Notes on a Minibinder for the Cation Efflux System Protein CusF

The target is the cation efflux system protein CusF from Enterobacterales.

Target sequence: MKKALQVAMFSLFTVIGFNAQANEHHHETMSEAQPQVISATGVVKGVDLESKKITIHHDPIAAVNWPEMTMRFTITPQTKMSEIKTGDKVAFNFVQQGNLSLLQDIKVSQ

Starting binder, 82 residues: QSEQEFLREFKNFMRLTKQAWNNLDSLKDKAKFLRSLKKYAKYYAKKKDPYKYFMYREAHRFFLKEFKKLKKLEKAKKKKSQ

In silico complex, binder last:
Amino acid sequence: MKKALQVAMFSLFTVIGFNAQANEHHHETMSEAQPQVISATGVVKGVDLESKKITIHHDPIAAVNWPEMTMRFTITPQTKMSEIKTGDKVAFNFVQQGNLSLLQDIKVSQ
Amino acid sequence: QSEQEFLREFKNFMRLTKQAWNNLDSLKDKAKFLRSLKKYAKYYAKKKDPYKYFMYREAHRFFLKEFKKLKKLEKAKKKKSQ
């Protein structure tokens, strides 16, 4: 098990590197097609409306294999948002776009 | 889980997580994230899940390197401000 796993993971790592080098231009087209909407819950740690940021300590997100994290989320003109304050337990949806986590909607949950 | 399914899942996980890394507000939050990755890798090693173990171990290795770069930059800024 250990030796076979180690060899397989080395091969996986090598293949990923070569593929990324070989044809990055065509992968760009696929990325533009469909951003993944990610659903999460958490607790608001800060709201900065001037910078358009909400800091949330979100619960683990199984769909993307993420542990709990304290992340900044970006408010956009399209964000559907109720009144939100520090300490609120929230449910929200977001997409990753470049280095930003763009809120689609956010509301207080129970 | 097939190897092809895992490669797709791993590539997506790394892509999304690299994007999220810049949204971890502080070095403290980044350090907490690194500890979580190591914790998850340890958990899946104990469960004998080689794919999940590989995923979190590789993520930990990658972001530890990124974290060390940030610490070096922070140290250089302190010297420059003196």

Every structure and every judgement of binding below is computed by a model; nothing has been measured in the laboratory.

Variant 1. The substitutions are Glu3Asp/Glu9Asp/Leu16Ile/Gln19Lys, all on the binder's helix 1. By the model, this variant is much less likely to bind, and the starting design stays as the current lead. In that lead, Glu9 hydrogen-bonds to the target's Asn65. Leu16 packs on Val64, Trp66 and Gln96, and its backbone also hydrogen-bonds to Gln96. Gln19 packs on Gln96 and Gly98, while Glu3 has no steady contact. For the variant, the model finds no placement it trusts, so there are no new contacts to compare. Three contact positions change together, and the cause cannot be assigned to one.

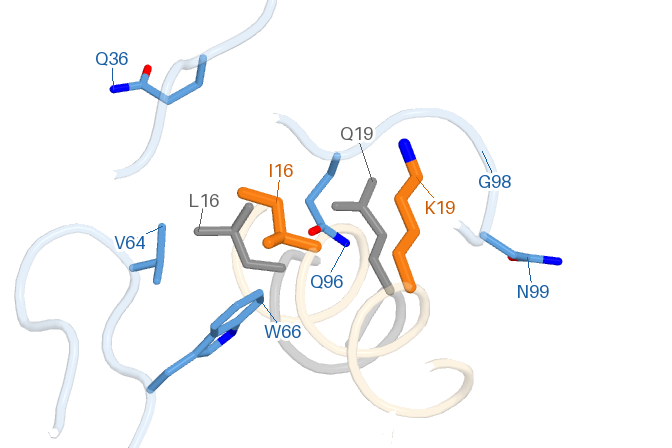
Leu16Ile and Gln19Lys near target residues Val64, Trp66, Gln96 and Gly98, with the old side chains gray, the new ones orange and the target's residues blue. Dashes in these pictures mark polar contacts in a single prediction; the text goes by what most predictions agree on, which may be fewer bonds.

Variant 2. Here the substitutions are Leu7Lys/Phe33Gly/Tyr53Glu. The variant ranks far worse than the current lead, which is kept. Leu7 on helix 1 and Tyr53 on helix 3 have no steady target contact in the lead. Phe33 on helix 2 does: it packs on the target's Pro67 and Met69. Glycine has no side chain to offer these nonpolar residues, which probably contributes to the loss. The other two edits are not isolated, and the model cannot place this binder with confidence.

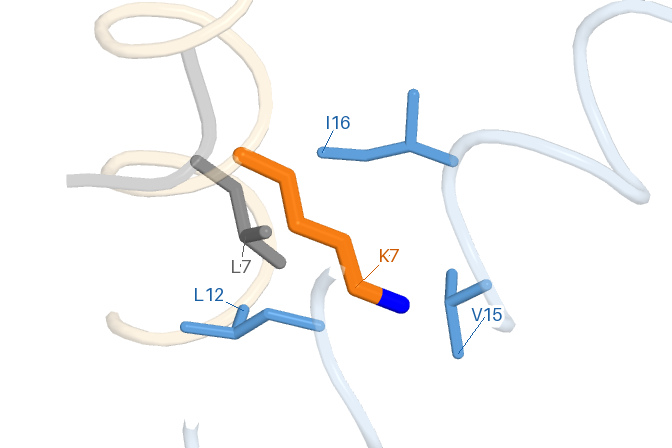
Leu7Lys near target residues Leu12, Val15 and Ile16, with the variant laid onto the earlier design's pose.

Variant 3. Leu16Asn/Phe33Leu/Tyr40Asn/Lys48Gly is predicted to impair binding severely, so the lead does not change. Leu16 touches Val64, Trp66 and Gln96 in the lead, Phe33 covers Pro67 and Met69, and Tyr40 on helix 2 packs on Pro67. Lys48, in a loop, has no steady contact. The variant again yields no dependable pose. Tyr40Asn swaps an aromatic ring for a small polar group beside a proline, which may be part of the cost, but nothing here separates it from the other three.

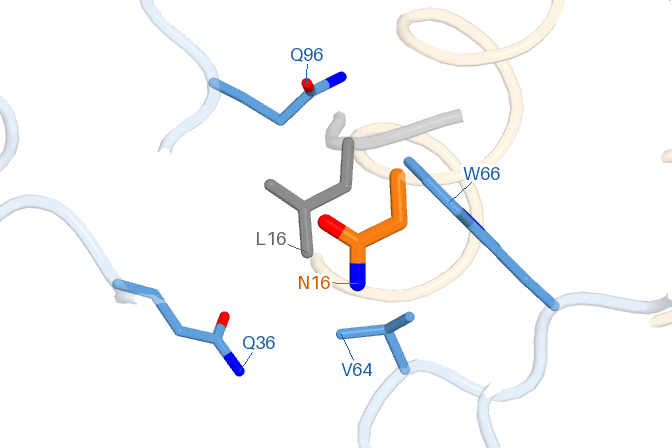
Leu16Asn near target residues Val64, Trp66 and Gln96, with the variant laid onto the earlier design's pose.

Variant 4. The substitutions are Phe6Ile/Glu9Asp/Pro50Asn/Tyr56His. This variant ranks worse, and none of the four is carried forward. Phe6 and Pro50 have no steady contact before or after. His56 on helix 3 keeps what Tyr56 had: packing on the target's Asn65 and a hydrogen bond to that residue's backbone. Asp9, however, loses the hydrogen bond Glu9 made to Asn65, perhaps because its side chain is shorter. The pose also shifts. Ser36 and Leu37 gain contacts with Glu68 and Pro67, while Gln19 leaves Gln96 and Asn23 loses its backbone pairing with Arg72.

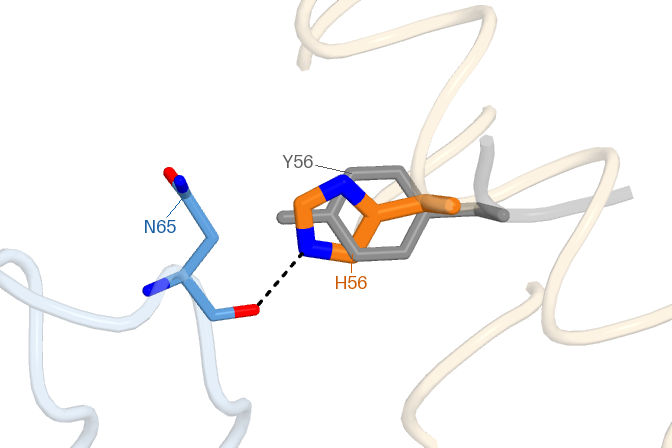
Tyr56His beside target residue Asn65.

Variant 5. With Leu7Pro/Tyr53Phe/Tyr56Phe, the binder is much less likely to bind, by the model, and the lead stands. Phe56 still packs on the target's Asn65, but the hydrogen bond from Tyr56 to that residue's backbone is gone, as expected when the hydroxyl is removed. Positions 7 and 53 touch nothing steadily in either design. In the shifted pose, Gln19 gains a hydrogen bond to the backbone of Gly98 and Phe13 loses its packing on Trp66. These modest changes do not fully explain so large a drop.

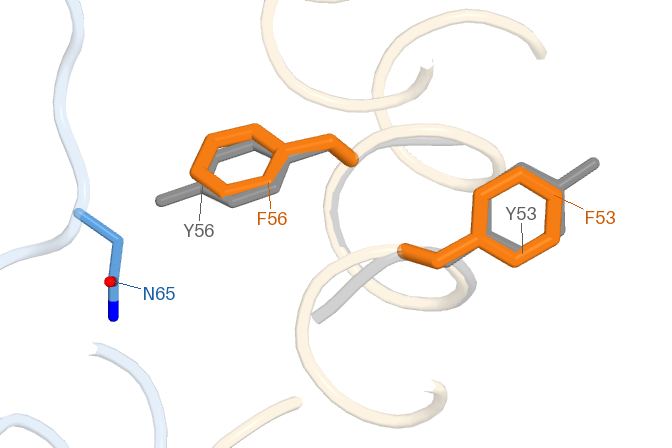
Tyr56Phe and Tyr53Phe near target residue Asn65, with the old binder laid onto the new pose.

Variant 6. Phe6Trp/Glu9Tyr/Tyr53Arg leaves the prediction about where it was, and the current lead is retained. Tyr9 keeps the hydrogen bond Glu9 made to the target's Asn65 and adds packing against it. Positions 6 and 53 have no steady contact before or after. Elsewhere the pose shifts and Phe13 no longer packs on Trp66. The gain at Asn65 and the loss at Trp66 may roughly cancel.

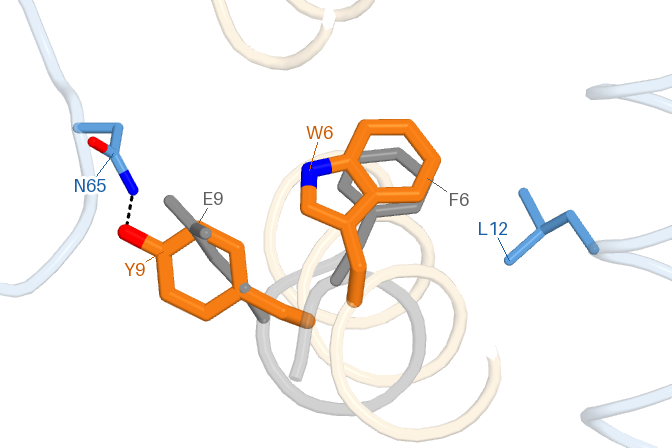
Glu9Tyr and Phe6Trp near target residues Leu12 and Asn65.

Variant 7. The substitutions are Glu3Asp/Asp29Tyr/Tyr40Met/Arg57Gln, and the result ranks far worse than the lead, which remains in place. Asp29, at the start of helix 2, packs on the target's Thr70, and Tyr40 packs on Pro67. Glu3 and Arg57 have no steady contact. No trustworthy pose emerges for the variant. Tyrosine is much bulkier than aspartate, so it may crowd the site near Thr70, though Tyr40Met also alters a contact residue and could share the blame.

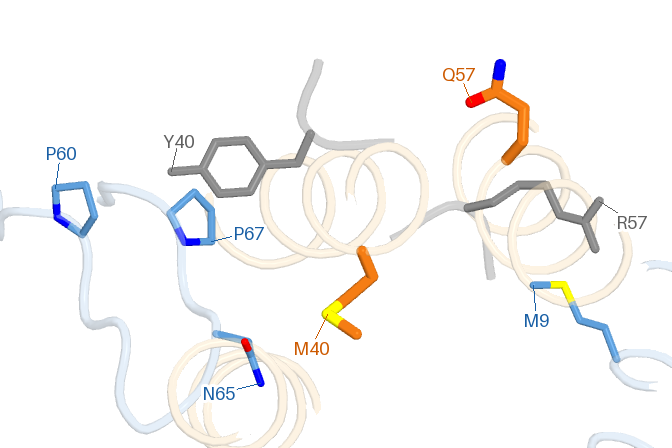
Tyr40Met and Arg57Gln near target residues Met9, Pro60, Asn65 and Pro67, with the variant laid onto the earlier design's pose.

Variant 8. Glu3Arg/Phe13Met/Asn23Gln is predicted to impair binding badly, and the lead is unchanged. Asn23, near the end of helix 1, pairs backbone to backbone with the target's Arg72, packs on Met71, and hydrogen-bonds to Ser101 and to the backbone of Asn99. Gln23 keeps only the Ser101 bond. Its longer side chain may fit this spot less well. Met13 holds Asn65 but loses Trp66, and Arg3 merely grazes Ile16. New contacts to Glu68 and Pro67 from helix 2 do not rescue the prediction.

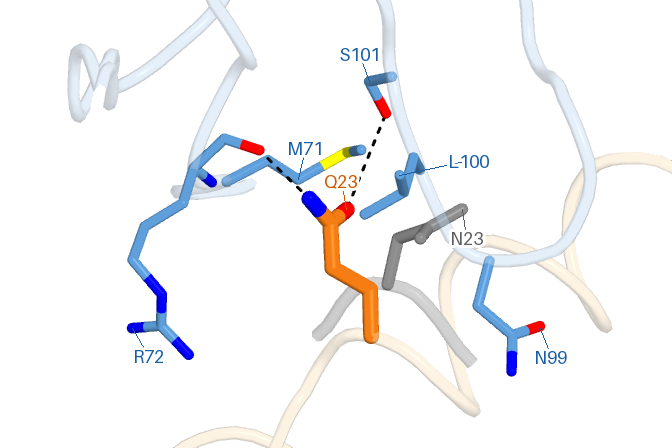
Asn23Gln near target residues Met71, Arg72, Asn99 and Ser101.

Variant 9. Next come Thr17Met/Gln19Ser/Pro50Trp. The model ranks this variant worse, and the lead stays. Thr17 hydrogen-bonds to the target's Trp66; Met17 cannot replace that bond with its nonpolar side chain, and only skims Val64 and Trp66. Ser19 does make contacts, packing on and hydrogen-bonding to Gln96 and bonding to the backbone of Leu100, but it gives up Gly98. Trp50 touches nothing steadily. As the pose shifts, Phe13 loses both Asn65 and Trp66, so the cost cannot be pinned on one edit.

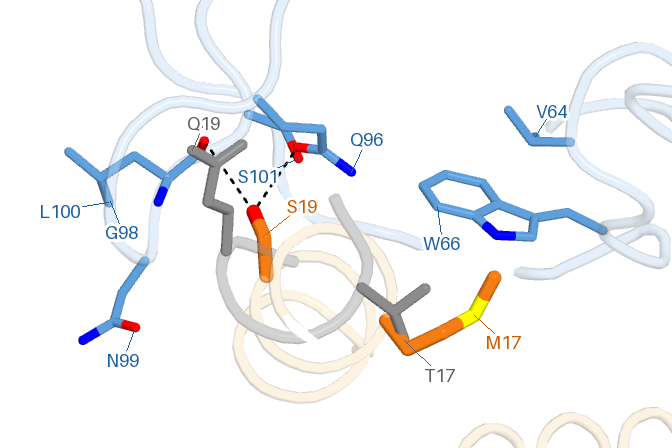
Gln19Ser and Thr17Met near target residues Val64, Trp66, Gln96 and Leu100.

Variant 10. The substitutions Asn23Asp/Asp25Gln/Tyr53Trp/Phe54Met make the binder far less likely to bind, by the model; the lead is kept. Asn23 has the dense set of contacts described above, with Met71, Arg72, Asn99 and Ser101. Asp25, in the loop after helix 1, packs on the target's Arg72 and forms a salt bridge with it. Neutral glutamine cannot form that salt bridge, a possible part of the loss. Tyr53 and Phe54 have no steady contact in the lead. The variant has no reliable pose, so the shares remain unknown.

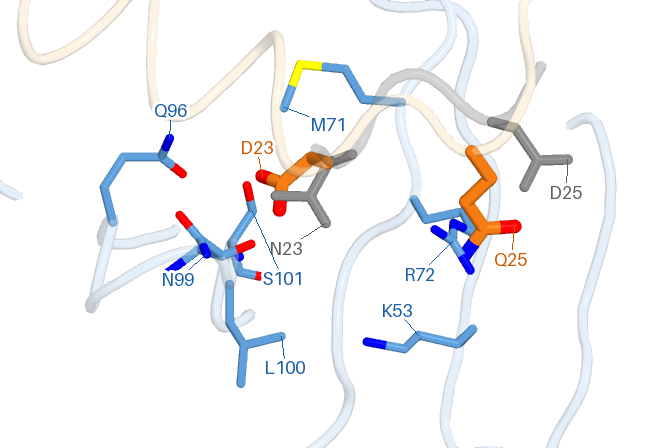
Asn23Asp and Asp25Gln near target residues Met71, Arg72, Asn99 and Ser101, with the variant laid onto the earlier design's pose.

Variant 11. Lys11Arg/Asn22Glu/Phe33Leu/Lys78Gln is predicted to improve binding, and all four substitutions enter the new current lead. Arg11 gains packing on the target's Val15. Leu33 keeps Met69 but releases Pro67. Glu22 only brushes Asn99, where Asn22 had hydrogen bonds to Asn99 and, through its backbone, to Arg72. Position 78 makes no steady contact. With the shifted pose, Gln19 bonds to the backbone of Gly98 and Leu24 reaches Met71, while Phe13 and Thr17 lose their contacts. The trade does not plainly account for the gain.

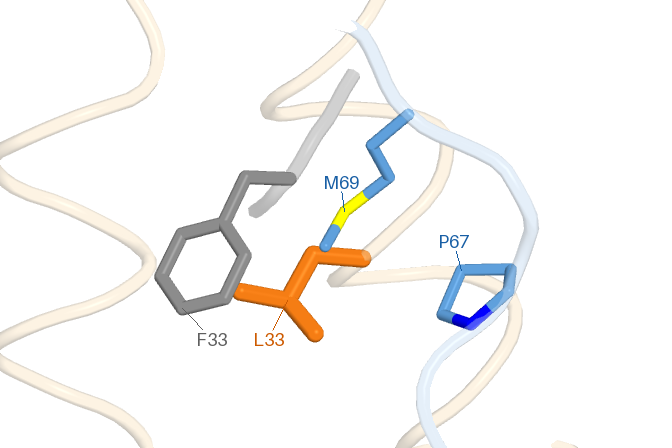
Phe33Leu near target residues Pro67 and Met69.

Variant 12. Leu16Asn/Lys18Gln/Leu24Ala ranks better than the current lead and replaces it. Leu16 had packed on Val64 and Gln96. Asn16 still packs on Val64, hydrogen-bonds to Gln96, and bonds to Trp66 through its backbone; a polar side chain plausibly suits polar Gln96. Ala24 gives up the packing of Leu24 on Met69 and Met71, but its backbone now bonds to Arg72. Gln18 touches nothing steadily. Leu16Asn also appeared in variant 3, in different company and with the opposite result, so its own effect is unresolved.

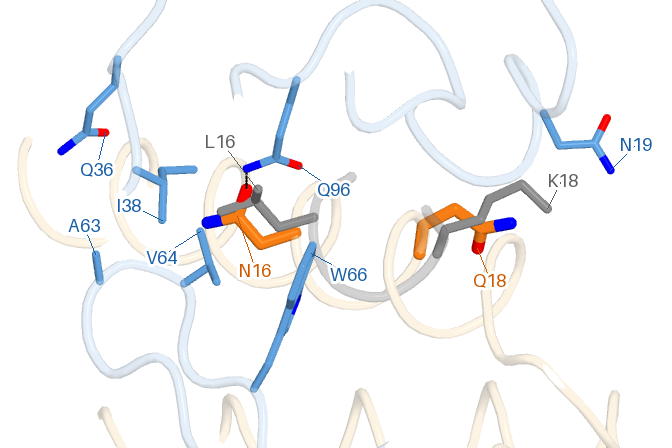
Leu16Asn and Lys18Gln near target residues Val64, Trp66 and Gln96.

Variant 13. Glu3Leu/Glu22Asp/Lys32Asp/Phe62Tyr ranks far worse, and the lead from variant 12 stays. In that lead, Glu3 packs on the target's Ala4, Glu22 on Asn99, Lys32 on Met69 and Phe62 on Ile16; the backbone of Glu22 also bonds to Arg72. The variant loses any confident placement. Lys32Asp reverses a charge in a region that includes the target's acidic Glu68, which may be unfavorable, but all four positions were in contact and none is tested alone.

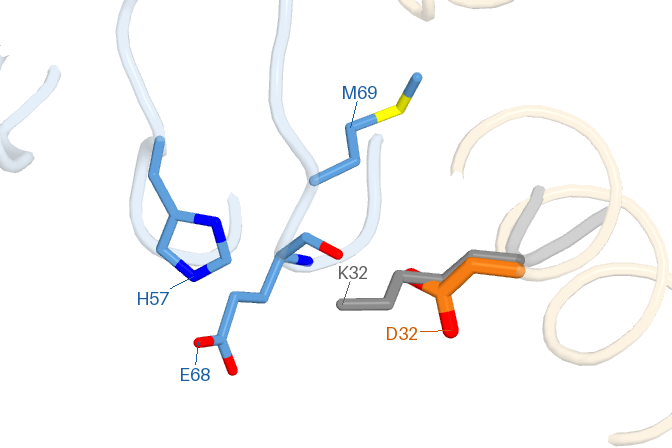
Lys32Asp near target residues His57, Glu68 and Met69, with the variant laid onto the earlier design's pose.

Variant 14. The substitutions are Phe10Ile/Met14Tyr/Glu22Gln, and the model considers the result less likely to bind; the lead holds. Ile10 packs on Met9 and Leu12, where Phe10 had Ala8 and Leu12. Tyr14 moves from Leu12 to Phe13 and Ile16. Gln22 retains both contacts of Glu22, with Arg72 and Asn99. Elsewhere, Tyr56 gains a hydrogen bond to Asn65, while Leu7 leaves Ala8 and Ala20 leaves Met69. Contacts are exchanged more than lost, and they do not explain the decline.

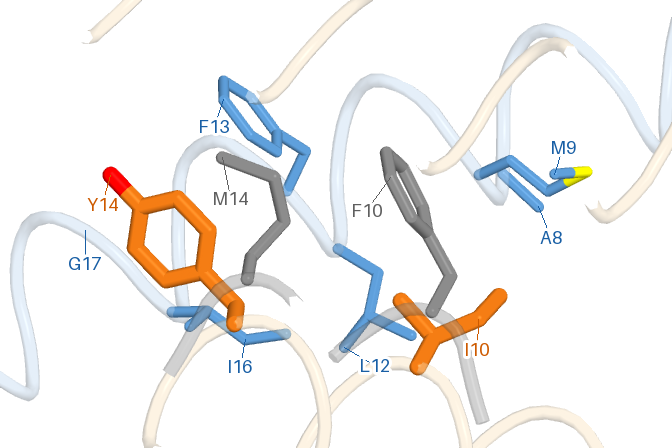
Met14Tyr and Phe10Ile near target residues Ala8, Met9, Leu12, Phe13 and Ile16.

Variant 15. Gln4Gly/Trp21Phe/Asp29Ser/Leu70Ala is more likely to bind, by the model, and becomes the current lead. Only position 29 has a steady target contact: Ser29 keeps the hydrogen bond to the backbone of Thr70 but not the packing of Asp29. A small polar side chain appears sufficient there. Around it, Lys32 gains a bond to the backbone of Glu68 and Leu33 packs on Met69, while Asp25 loses its salt bridge with Arg72. The improvement belongs to the set, not to Ser29 alone.

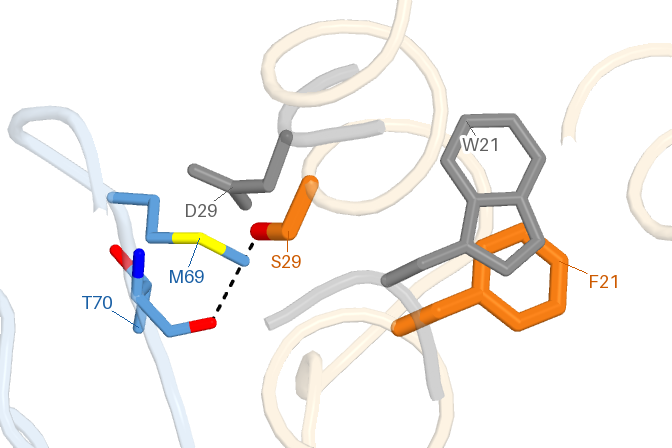
Asp29Ser and Trp21Phe near target residues Met69 and Thr70.

Variant 16. Leu7Phe/Gln19Glu/Lys32Leu/Glu58Lys ranks about level with the current lead, which is retained. Glu19 packs on the target's Trp66 and Gln96 and bonds to Gln96 and Ser101, though it loses the bond to the Gly98 backbone. Phe7 no longer packs on Ser11. Leu32 lightly touches Pro67, Glu68 and Met69, but its nonpolar side chain cannot replace the hydrogen bond from Lys32 to the Glu68 backbone. Lys58 loses a faint contact with Leu12. Gains and losses may balance.

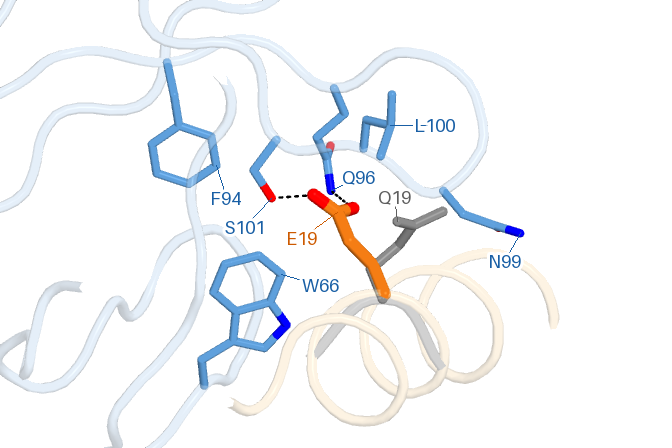
Gln19Glu near target residues Trp66, Gln96, Asn99 and Ser101, with the old binder laid onto the new pose.

Variant 17. With Phe6Tyr/Phe10Lys/Asp25Ser/Glu58Asp, predicted binding is worse, and variant 15 remains the lead. Phe10 packs on the target's Leu12; Lys10 makes no steady contact, and its charge is probably a poor match for that nonpolar residue. Ser25 keeps its backbone bonds to Thr70 and Arg72 and adds a side-chain bond to the Thr70 backbone, but loses the packing of Asp25 on Thr55 and Arg72. The separate costs of positions 10 and 25 are not resolved.

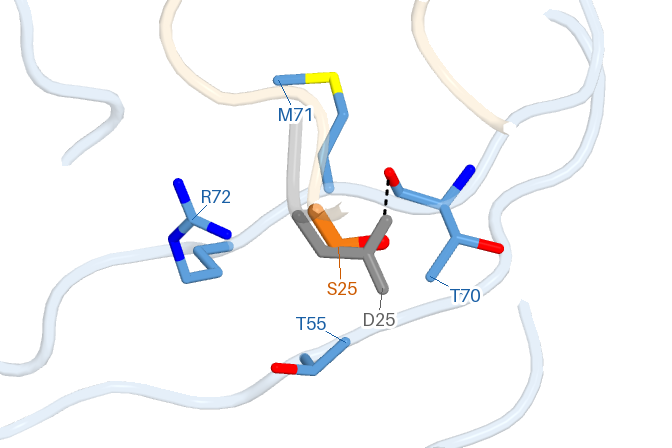
Asp25Ser near target residues Thr55, Thr70, Met71 and Arg72.

The overall best is the design from variant 15, which the model ranks far better than the starting binder.

Final sequence: QSEGEFLREFRNFMRNTQQAFENADSLKSKAKLLRSLKKYAKYYAKKKDPYKYFMYREAHRFFLKEFKKAKKLEKAKQKKSQ

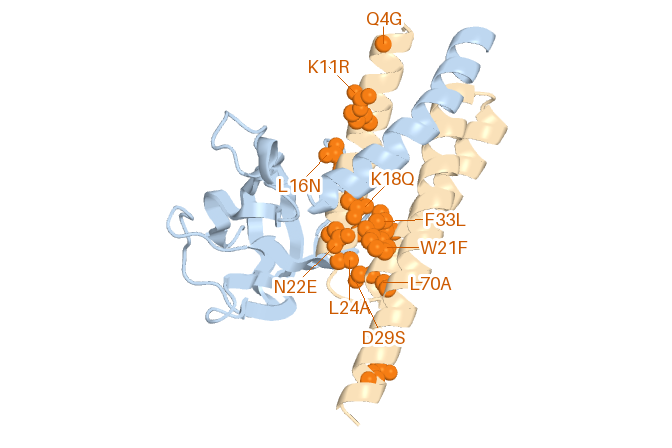
The whole final complex, with the target pale blue, the binder pale orange and the side chains that differ from the start shown as orange spheres.

What this target wants from a binder, as far as the predictions favor it, is a polar, closely fitted end of helix 1 flanked by nonpolar contacts. Asn23 pairs with Arg72 and bonds to Asn99; both replacements tried there came in variants that fell sharply, so it is best kept. Asp25 is also worth keeping, since Gln and Ser both came with losses. Near Gln96, position 19 accepts Gln or Glu, while Lys and Ser came in poorer sets. Asn16 is favored only in the later background.

On helix 2, position 33 needs a nonpolar side chain for Pro67 and Met69: Leu serves, and Gly is best avoided. Position 29 favors something small and polar near Thr70, not bulky Tyr. Position 32 is better without a negative charge. On helix 1, Phe10 suits the nonpolar patch around Leu12 better than Ile or Lys. Nearly all these edits came in groups, so each lesson is a lead to test singly, not a settled rule.